# Substitutions in an antibody Fv against a DinB superfamily protein

Target, a DinB superfamily protein from Flavobacteriales: MRKEDLSKTEFNPYYQTYIDKSGDLTLHSGLKINGDKTIAFLESIPEEKLEYRYVEGKWTIKEIILHLIDTERIFAYRALCIARHDQSVFPGFDQDEYVVQSNANQRHIDSLIDEYKAVRHSTIILFGSMLSTDLCRIGTASESDISPRAIAFITIGHENHHCDIIKERYL

Starting Fv, with VH and VL each numbered sequentially: VH: QVQLQQSRAELARPGASVKMSCKASGYSFGDEIIQWVKQRPGQALEWIGYINIDTDSTKNNQKFKDKATLTADKSSSTAYMQLSSLTSDDSAVYYCARQTPENVYWGQGTTLTVSS VL: DIVLTQSPAILSVTPGDSVSLSCRASQSISRYLHWYQQRSHESPRLLITYASKLKSGIPSRFSGNGSGTDFTLNINSVETEDFGMYFCQQMFDLAFTFGGGTKLEIK

All structures and outcomes here were computed, and no experimental affinity data stand behind them.

## 1. VH S28T/D54W

When VH S28T/D54W went into the starting design, the first baseline, predicted affinity fell. In CDR-H1, S28 had rested on target W59 and made a backbone hydrogen bond to target D96. In CDR-H2, D54 had touched target H161 and I165 and formed a salt bridge with target R169. The mutant could not be placed reliably. Losing that charge pair may have hurt, but neither substitution was isolated.

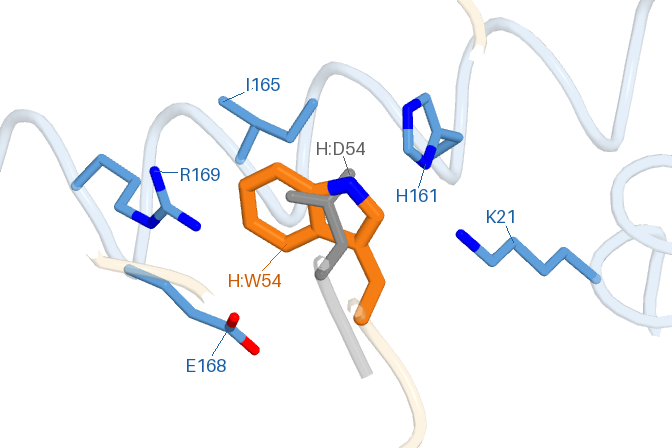
VH D54W near target H161, I165 and R169, with the old side chain gray, the new one orange and target residues blue. Each close-up shows one of several predicted models, with close polar atoms joined by dashes; the description keeps to bonds found in a majority of the models.

## 2. VH S28P

The computed outcome of VH S28P was a strongly destabilized complex. No dependable pose emerged. Proline lacks an amide hydrogen and restricts the backbone, so it plausibly disrupted the bond from CDR-H1 to target D96.

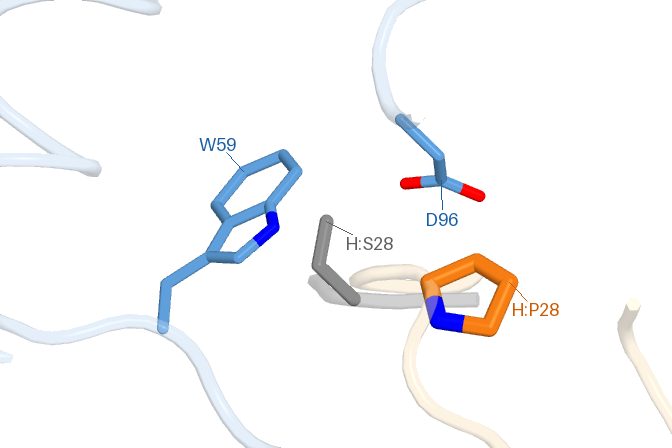
VH S28P beside target W59 and D96.

## 3. VL Y50R

Introducing VL Y50R greatly decreased predicted affinity. This CDR-L2 tyrosine had hydrogen-bonded to target N12 and lain against target E143 and S144. The arginine's placement was uncertain, but the result suggested that a positive charge near the acid could not replace the ring and its hydroxyl.

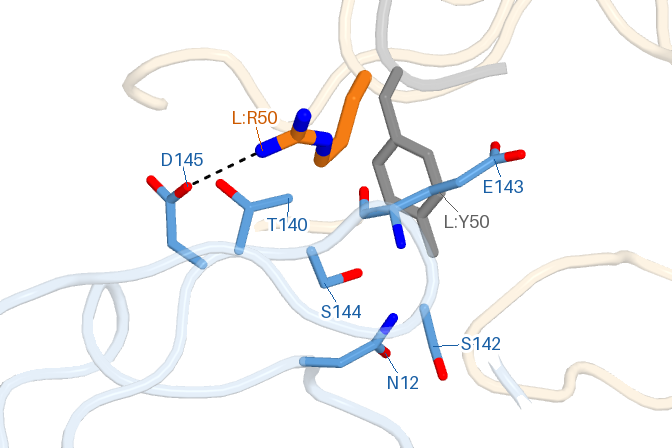
VL Y50R among target N12, E143 and S144.

## 4. VH D54E/T100K

The computed verdict on VH D54E/T100K was strongly detrimental. Glutamate preserved the charge that had paired with target R169, while lysine put a long, charged side chain into CDR-H3, where T100 had only grazed target Y14. With two substitutions and no trustworthy structure, the cause remained open.

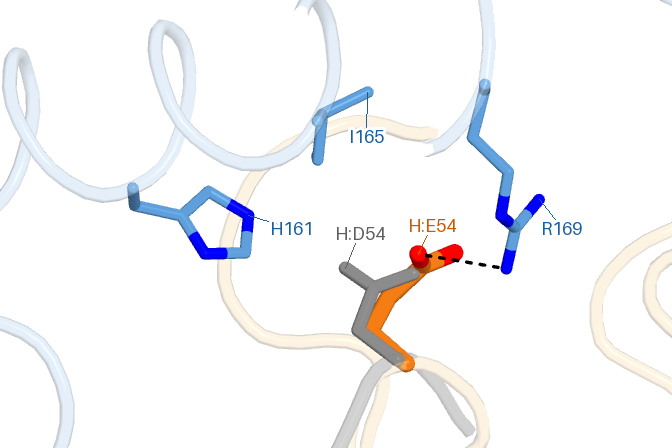
VH D54E near target H161, I165 and R169.

## 5. VH F29N

With VH F29N engineered in, the Fv was predicted to be an essentially unchanged partner, and the substitution was not kept. The CDR-H1 phenylalanine had packed against target Y54, K58 and I165. Asparagine instead met target W59 and H162 and hydrogen-bonded to target Q95, perhaps offsetting the lost hydrophobic contact.

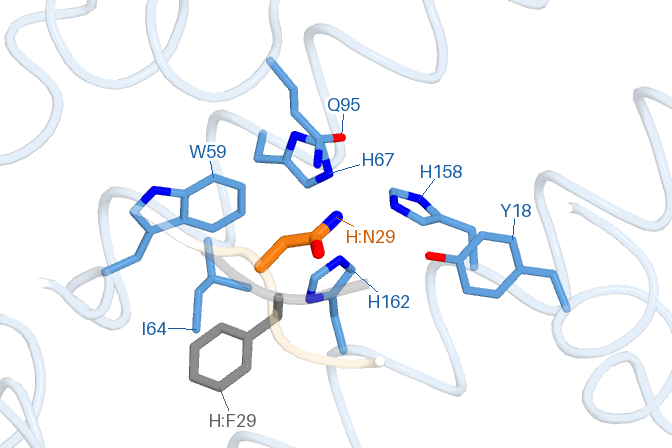
VH F29N with target W59, Q95 and H162.

## 6. VH Y27K/VL T49S

For VH Y27K/VL T49S, modelled affinity was lower than the baseline's. VH Y27 in CDR-H1 had leaned on target D96, and framework VL T49 had hydrogen-bonded to target E143. The new contacts were unresolved. Serine retained a hydroxyl, but losing either the threonine methyl or the tyrosine ring could have mattered.

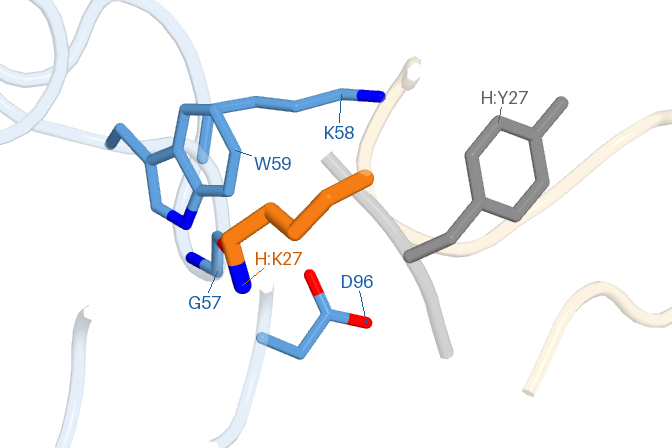
VH Y27K near target G57, K58, W59 and D96.

## 7. VH D31G/VL L94I

When VH D31G/VL L94I was put in, predicted affinity dropped. VH D31 in CDR-H1 had both packed against and hydrogen-bonded to target Y14, whereas VL L94 in CDR-L3 had only brushed target P13 and T17. Removing the aspartate side chain seemed the likelier cause, though a double mutant with an uncertain pose could not establish that.

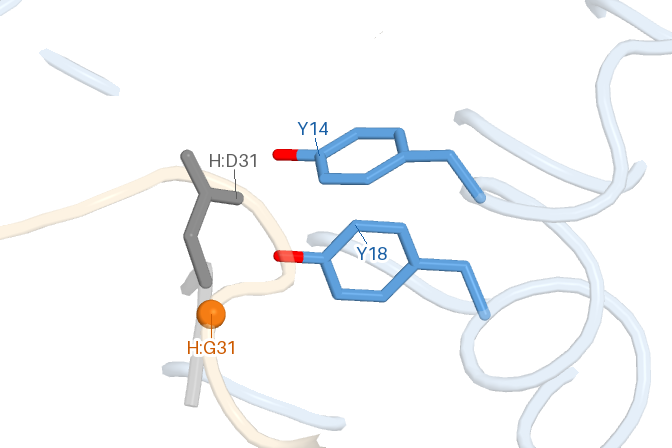
VH D31G beside target Y14 and Y18.

## 8. VL K53F

The predicted outcome of VL K53F was a more stable complex, and this mutant became the baseline. The CDR-L2 lysine had touched target E143 without forming a salt bridge. Phenylalanine kept that contact and also reached target V89, suggesting that nonpolar surface was more useful here than charge. VL Y32 also gained contact with target N12.

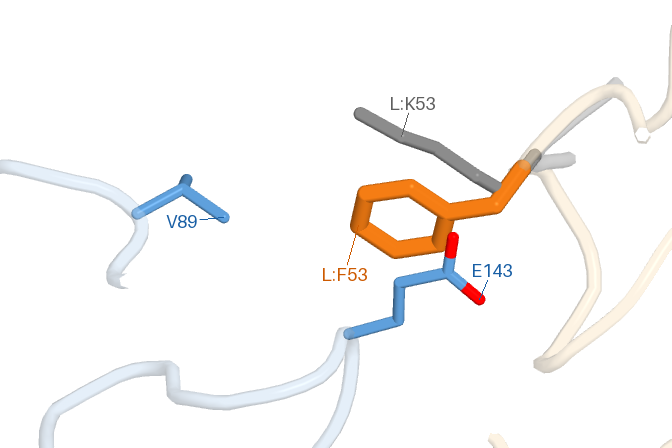
VL K53F with target V89 and E143.

## 9. VL F53R

Introducing VL F53R sharply decreased predicted affinity and left no reliable pose. Arginine might have paired with target E143, but it was probably a poor replacement for the ring against hydrophobic target V89.

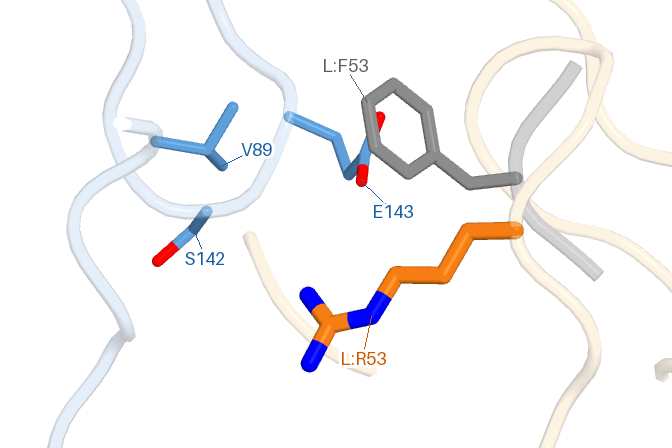
VL F53R near target V89, S142 and E143.

## 10. VH P101Y

VH P101Y was computed to be highly detrimental. This CDR-H3 proline had sat against target Y14 and Y15. The mutant's binding geometry was unclear; tyrosine may have been too bulky, or the loop may have depended on proline's rigidity.

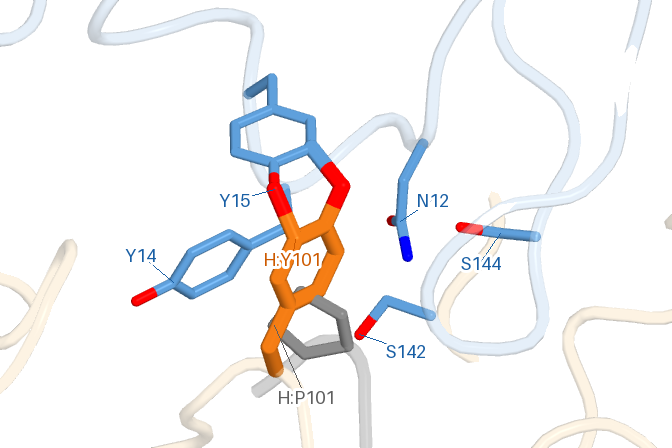
VH P101Y among target N12, Y14 and Y15.

## 11. VL F53D

With VL F53D built in, the Fv was predicted to be a far looser partner. No credible pose was obtained. Aspartate removed the ring from target V89 and could have repelled target E143. Lysine, arginine and aspartate had now all fared worse than phenylalanine, consistent with a preference for hydrophobic packing over either charge.

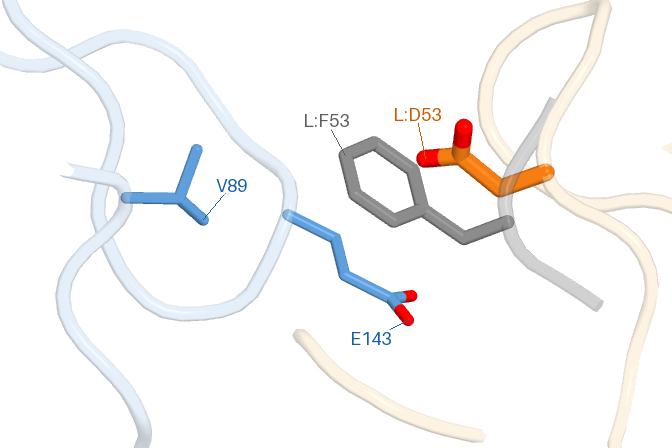
VL F53D beside target V89 and E143.

## 12. VL T49V

For VL T49V, predicted affinity was lower than the baseline's. Threonine had hydrogen-bonded to target E143, while valine made no persistent target contact. Because valine is similar in shape but has a methyl in place of the hydroxyl, the lost bond was the likely explanation.

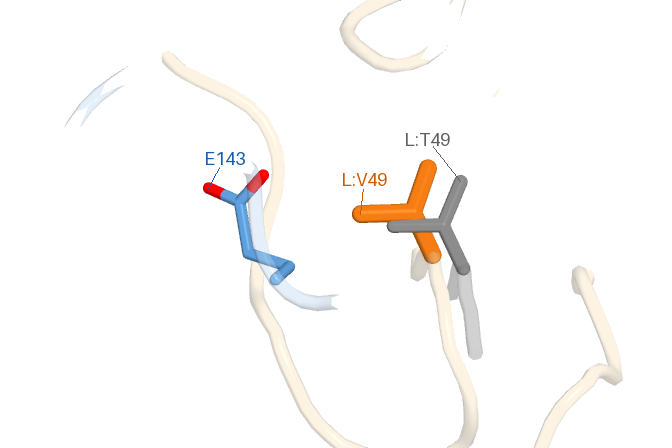
VL T49V next to target E143.

## 13. VH G30D

When VH G30D was put in, predicted affinity rose, and the substitution was carried forward. In the baseline, this CDR-H1 glycine had scarcely reached target Y18 and H161. Aspartate hydrogen-bonded to target H67, Q95, H158 and H162, packed against that glutamine, and made backbone hydrogen bonds to target Y14 and Y18.

The carboxylate appeared to fill a polar pocket whose histidines and glutamine could donate hydrogen bonds. Elsewhere, VH K74 gained contact with target R169, and VL K55 formed a salt bridge with target E143.

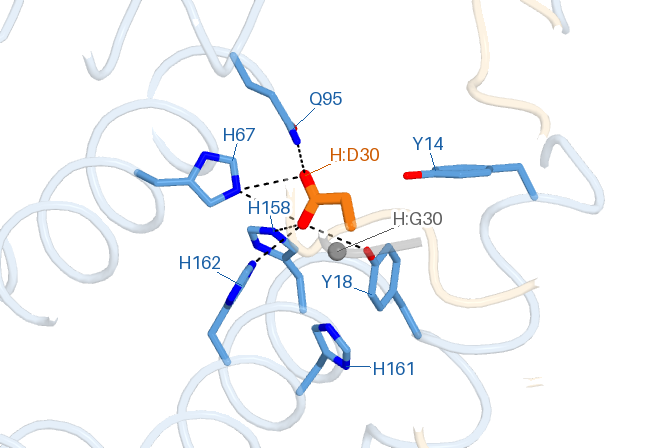
VH G30D among target H67, Q95, H158 and H162.

## 14. VH F29L/D31N

The modelled outcome of VH F29L/D31N was a stabilized complex, and both substitutions entered the baseline. VH L29 kept the baseline phenylalanine's contacts with target Y54, K58, W59, I64, I165 and Y170 and its backbone bond to target H161, losing only target H162.

VH D31 had by then merely rested on target Y14. Asparagine packed against target Y14 and Y18, hydrogen-bonded to target T17 and the Y14 backbone, and bonded through its own backbone to target Y18. An amide can donate hydrogen bonds as well as accept them, which may have helped, although neither substitution was tested alone. VH S28 also regained contact with target W59.

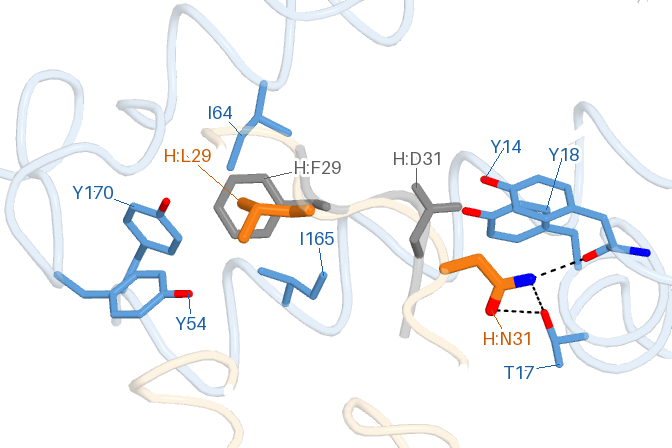
VH F29L/D31N with target Y14, T17, Y18, I64 and I165.

## 15. VH N31Q/VL L94D

Introducing VH N31Q/VL L94D left predicted affinity about the same, so the baseline stood. Glutamine preserved the bonds to target Y14, T17 and Y18, and VH D54 picked up target H161. VL D94 lost the leucine's contact with target P13. Both substitutions may have been tolerated, or their effects may have cancelled.

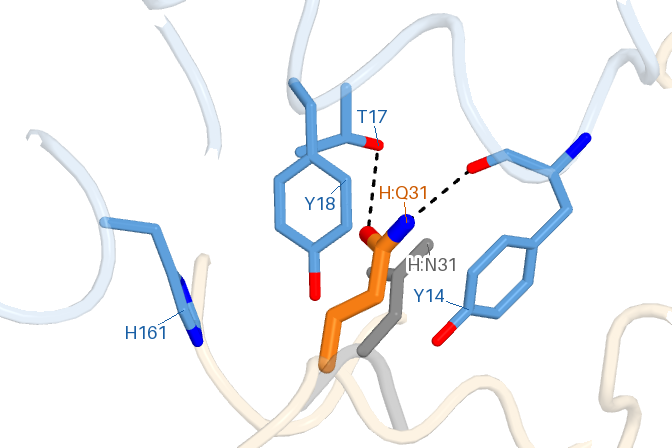
VH N31Q near target Y14, T17 and Y18.

## 16. VL R31Y

The predicted verdict on VL R31Y was detrimental. The CDR-L1 arginine had formed a salt bridge with target D145 and a hydrogen bond to the target E143 backbone. Tyrosine packed against target S144 and D145 and bonded to the latter's side chain and backbone. VL Y32 lost contact with target S144, while VH P101 gained target Y15. The new neutral contacts apparently did not make up for the charge pair.

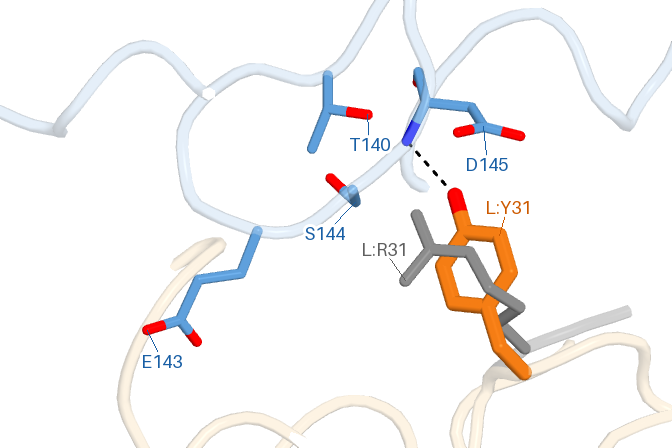
VL R31Y with target E143, S144 and D145.

## 17. VH D54E/VL M91A

With VH D54E/VL M91A engineered in, the Fv was predicted to be a tighter partner, and both substitutions were kept. VH D54 had formed salt bridges with target K21 and R169; glutamate kept only the latter and added a backbone hydrogen bond to it. In CDR-L3, M91 had skimmed target N12 and P13, and alanine skimmed only the proline.

VH N31 gained a backbone bond to target Y14, and VH I33 and P101 gained packing against target Y14 and Y15, respectively. VH L29 lost target K58 and Y170, and VL Y32 lost a bond to the target F11 backbone. These mixed changes did not clearly explain the gain. They accompanied a substitution that had fared badly alongside VH T100K, suggesting that the lysine or the earlier background had been the problem there.

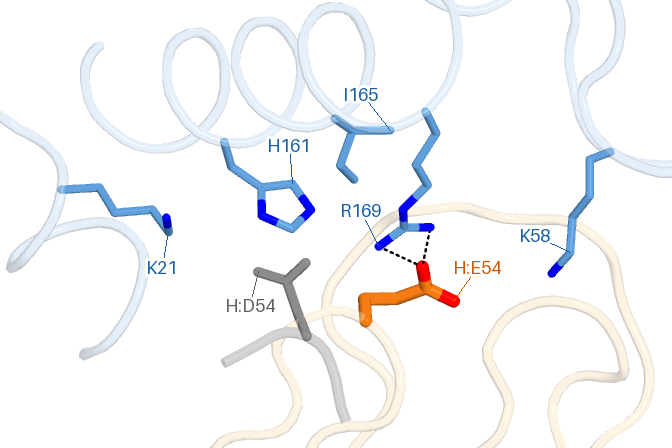
VH D54E near target K21, I165 and R169.

## The final design and what the predictions favored

Mutant 17 was the overall best and was predicted to bind far better than the start. It carried VH F29L/G30D/D31N/D54E and VL K53F/M91A.

Final Fv: VH: QVQLQQSRAELARPGASVKMSCKASGYSLDNEIIQWVKQRPGQALEWIGYINIETDSTKNNQKFKDKATLTADKSSSTAYMQLSSLTSDDSAVYYCARQTPENVYWGQGTTLTVSS VL: DIVLTQSPAILSVTPGDSVSLSCRASQSISRYLHWYQQRSHESPRLLITYASFLKSGIPSRFSGNGSGTDFTLNINSVETEDFGMYFCQQAFDLAFTFGGGTKLEIK

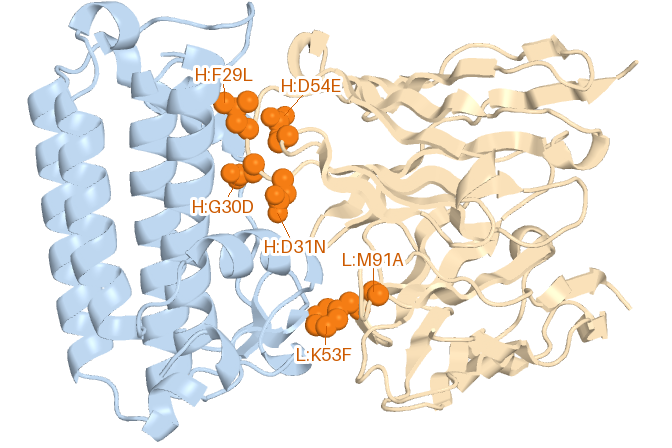
The final complex, with the target pale blue, the binder pale orange and side chains that differ from the start as orange spheres.

In CDR-H1, the predictions favored aspartate at VH 30 for the target's histidine-rich pocket. They also favored the pairing of leucine at VH 29, against target W59, I64 and I165, with an amide at VH 31, beside target Y14, T17 and Y18, although asparagine had been tolerated at VH 29. The best design retained an acid at VH 54 facing target R169, along with VH Y27, S28 and P101.

Around target E143 to D145, the predictions favored arginine at VL 31, threonine's hydroxyl at VL 49, tyrosine at VL 50, and a hydrophobic ring at VL 53 reaching target V89. They disfavored proline at VH 28, tyrosine at VH 101 or VL 31, valine at VL 49, arginine at VL 50, and either charge at VL 53. Even beside the target's acidic residues, swapping a packed ring for a positive charge was predicted to weaken binding greatly.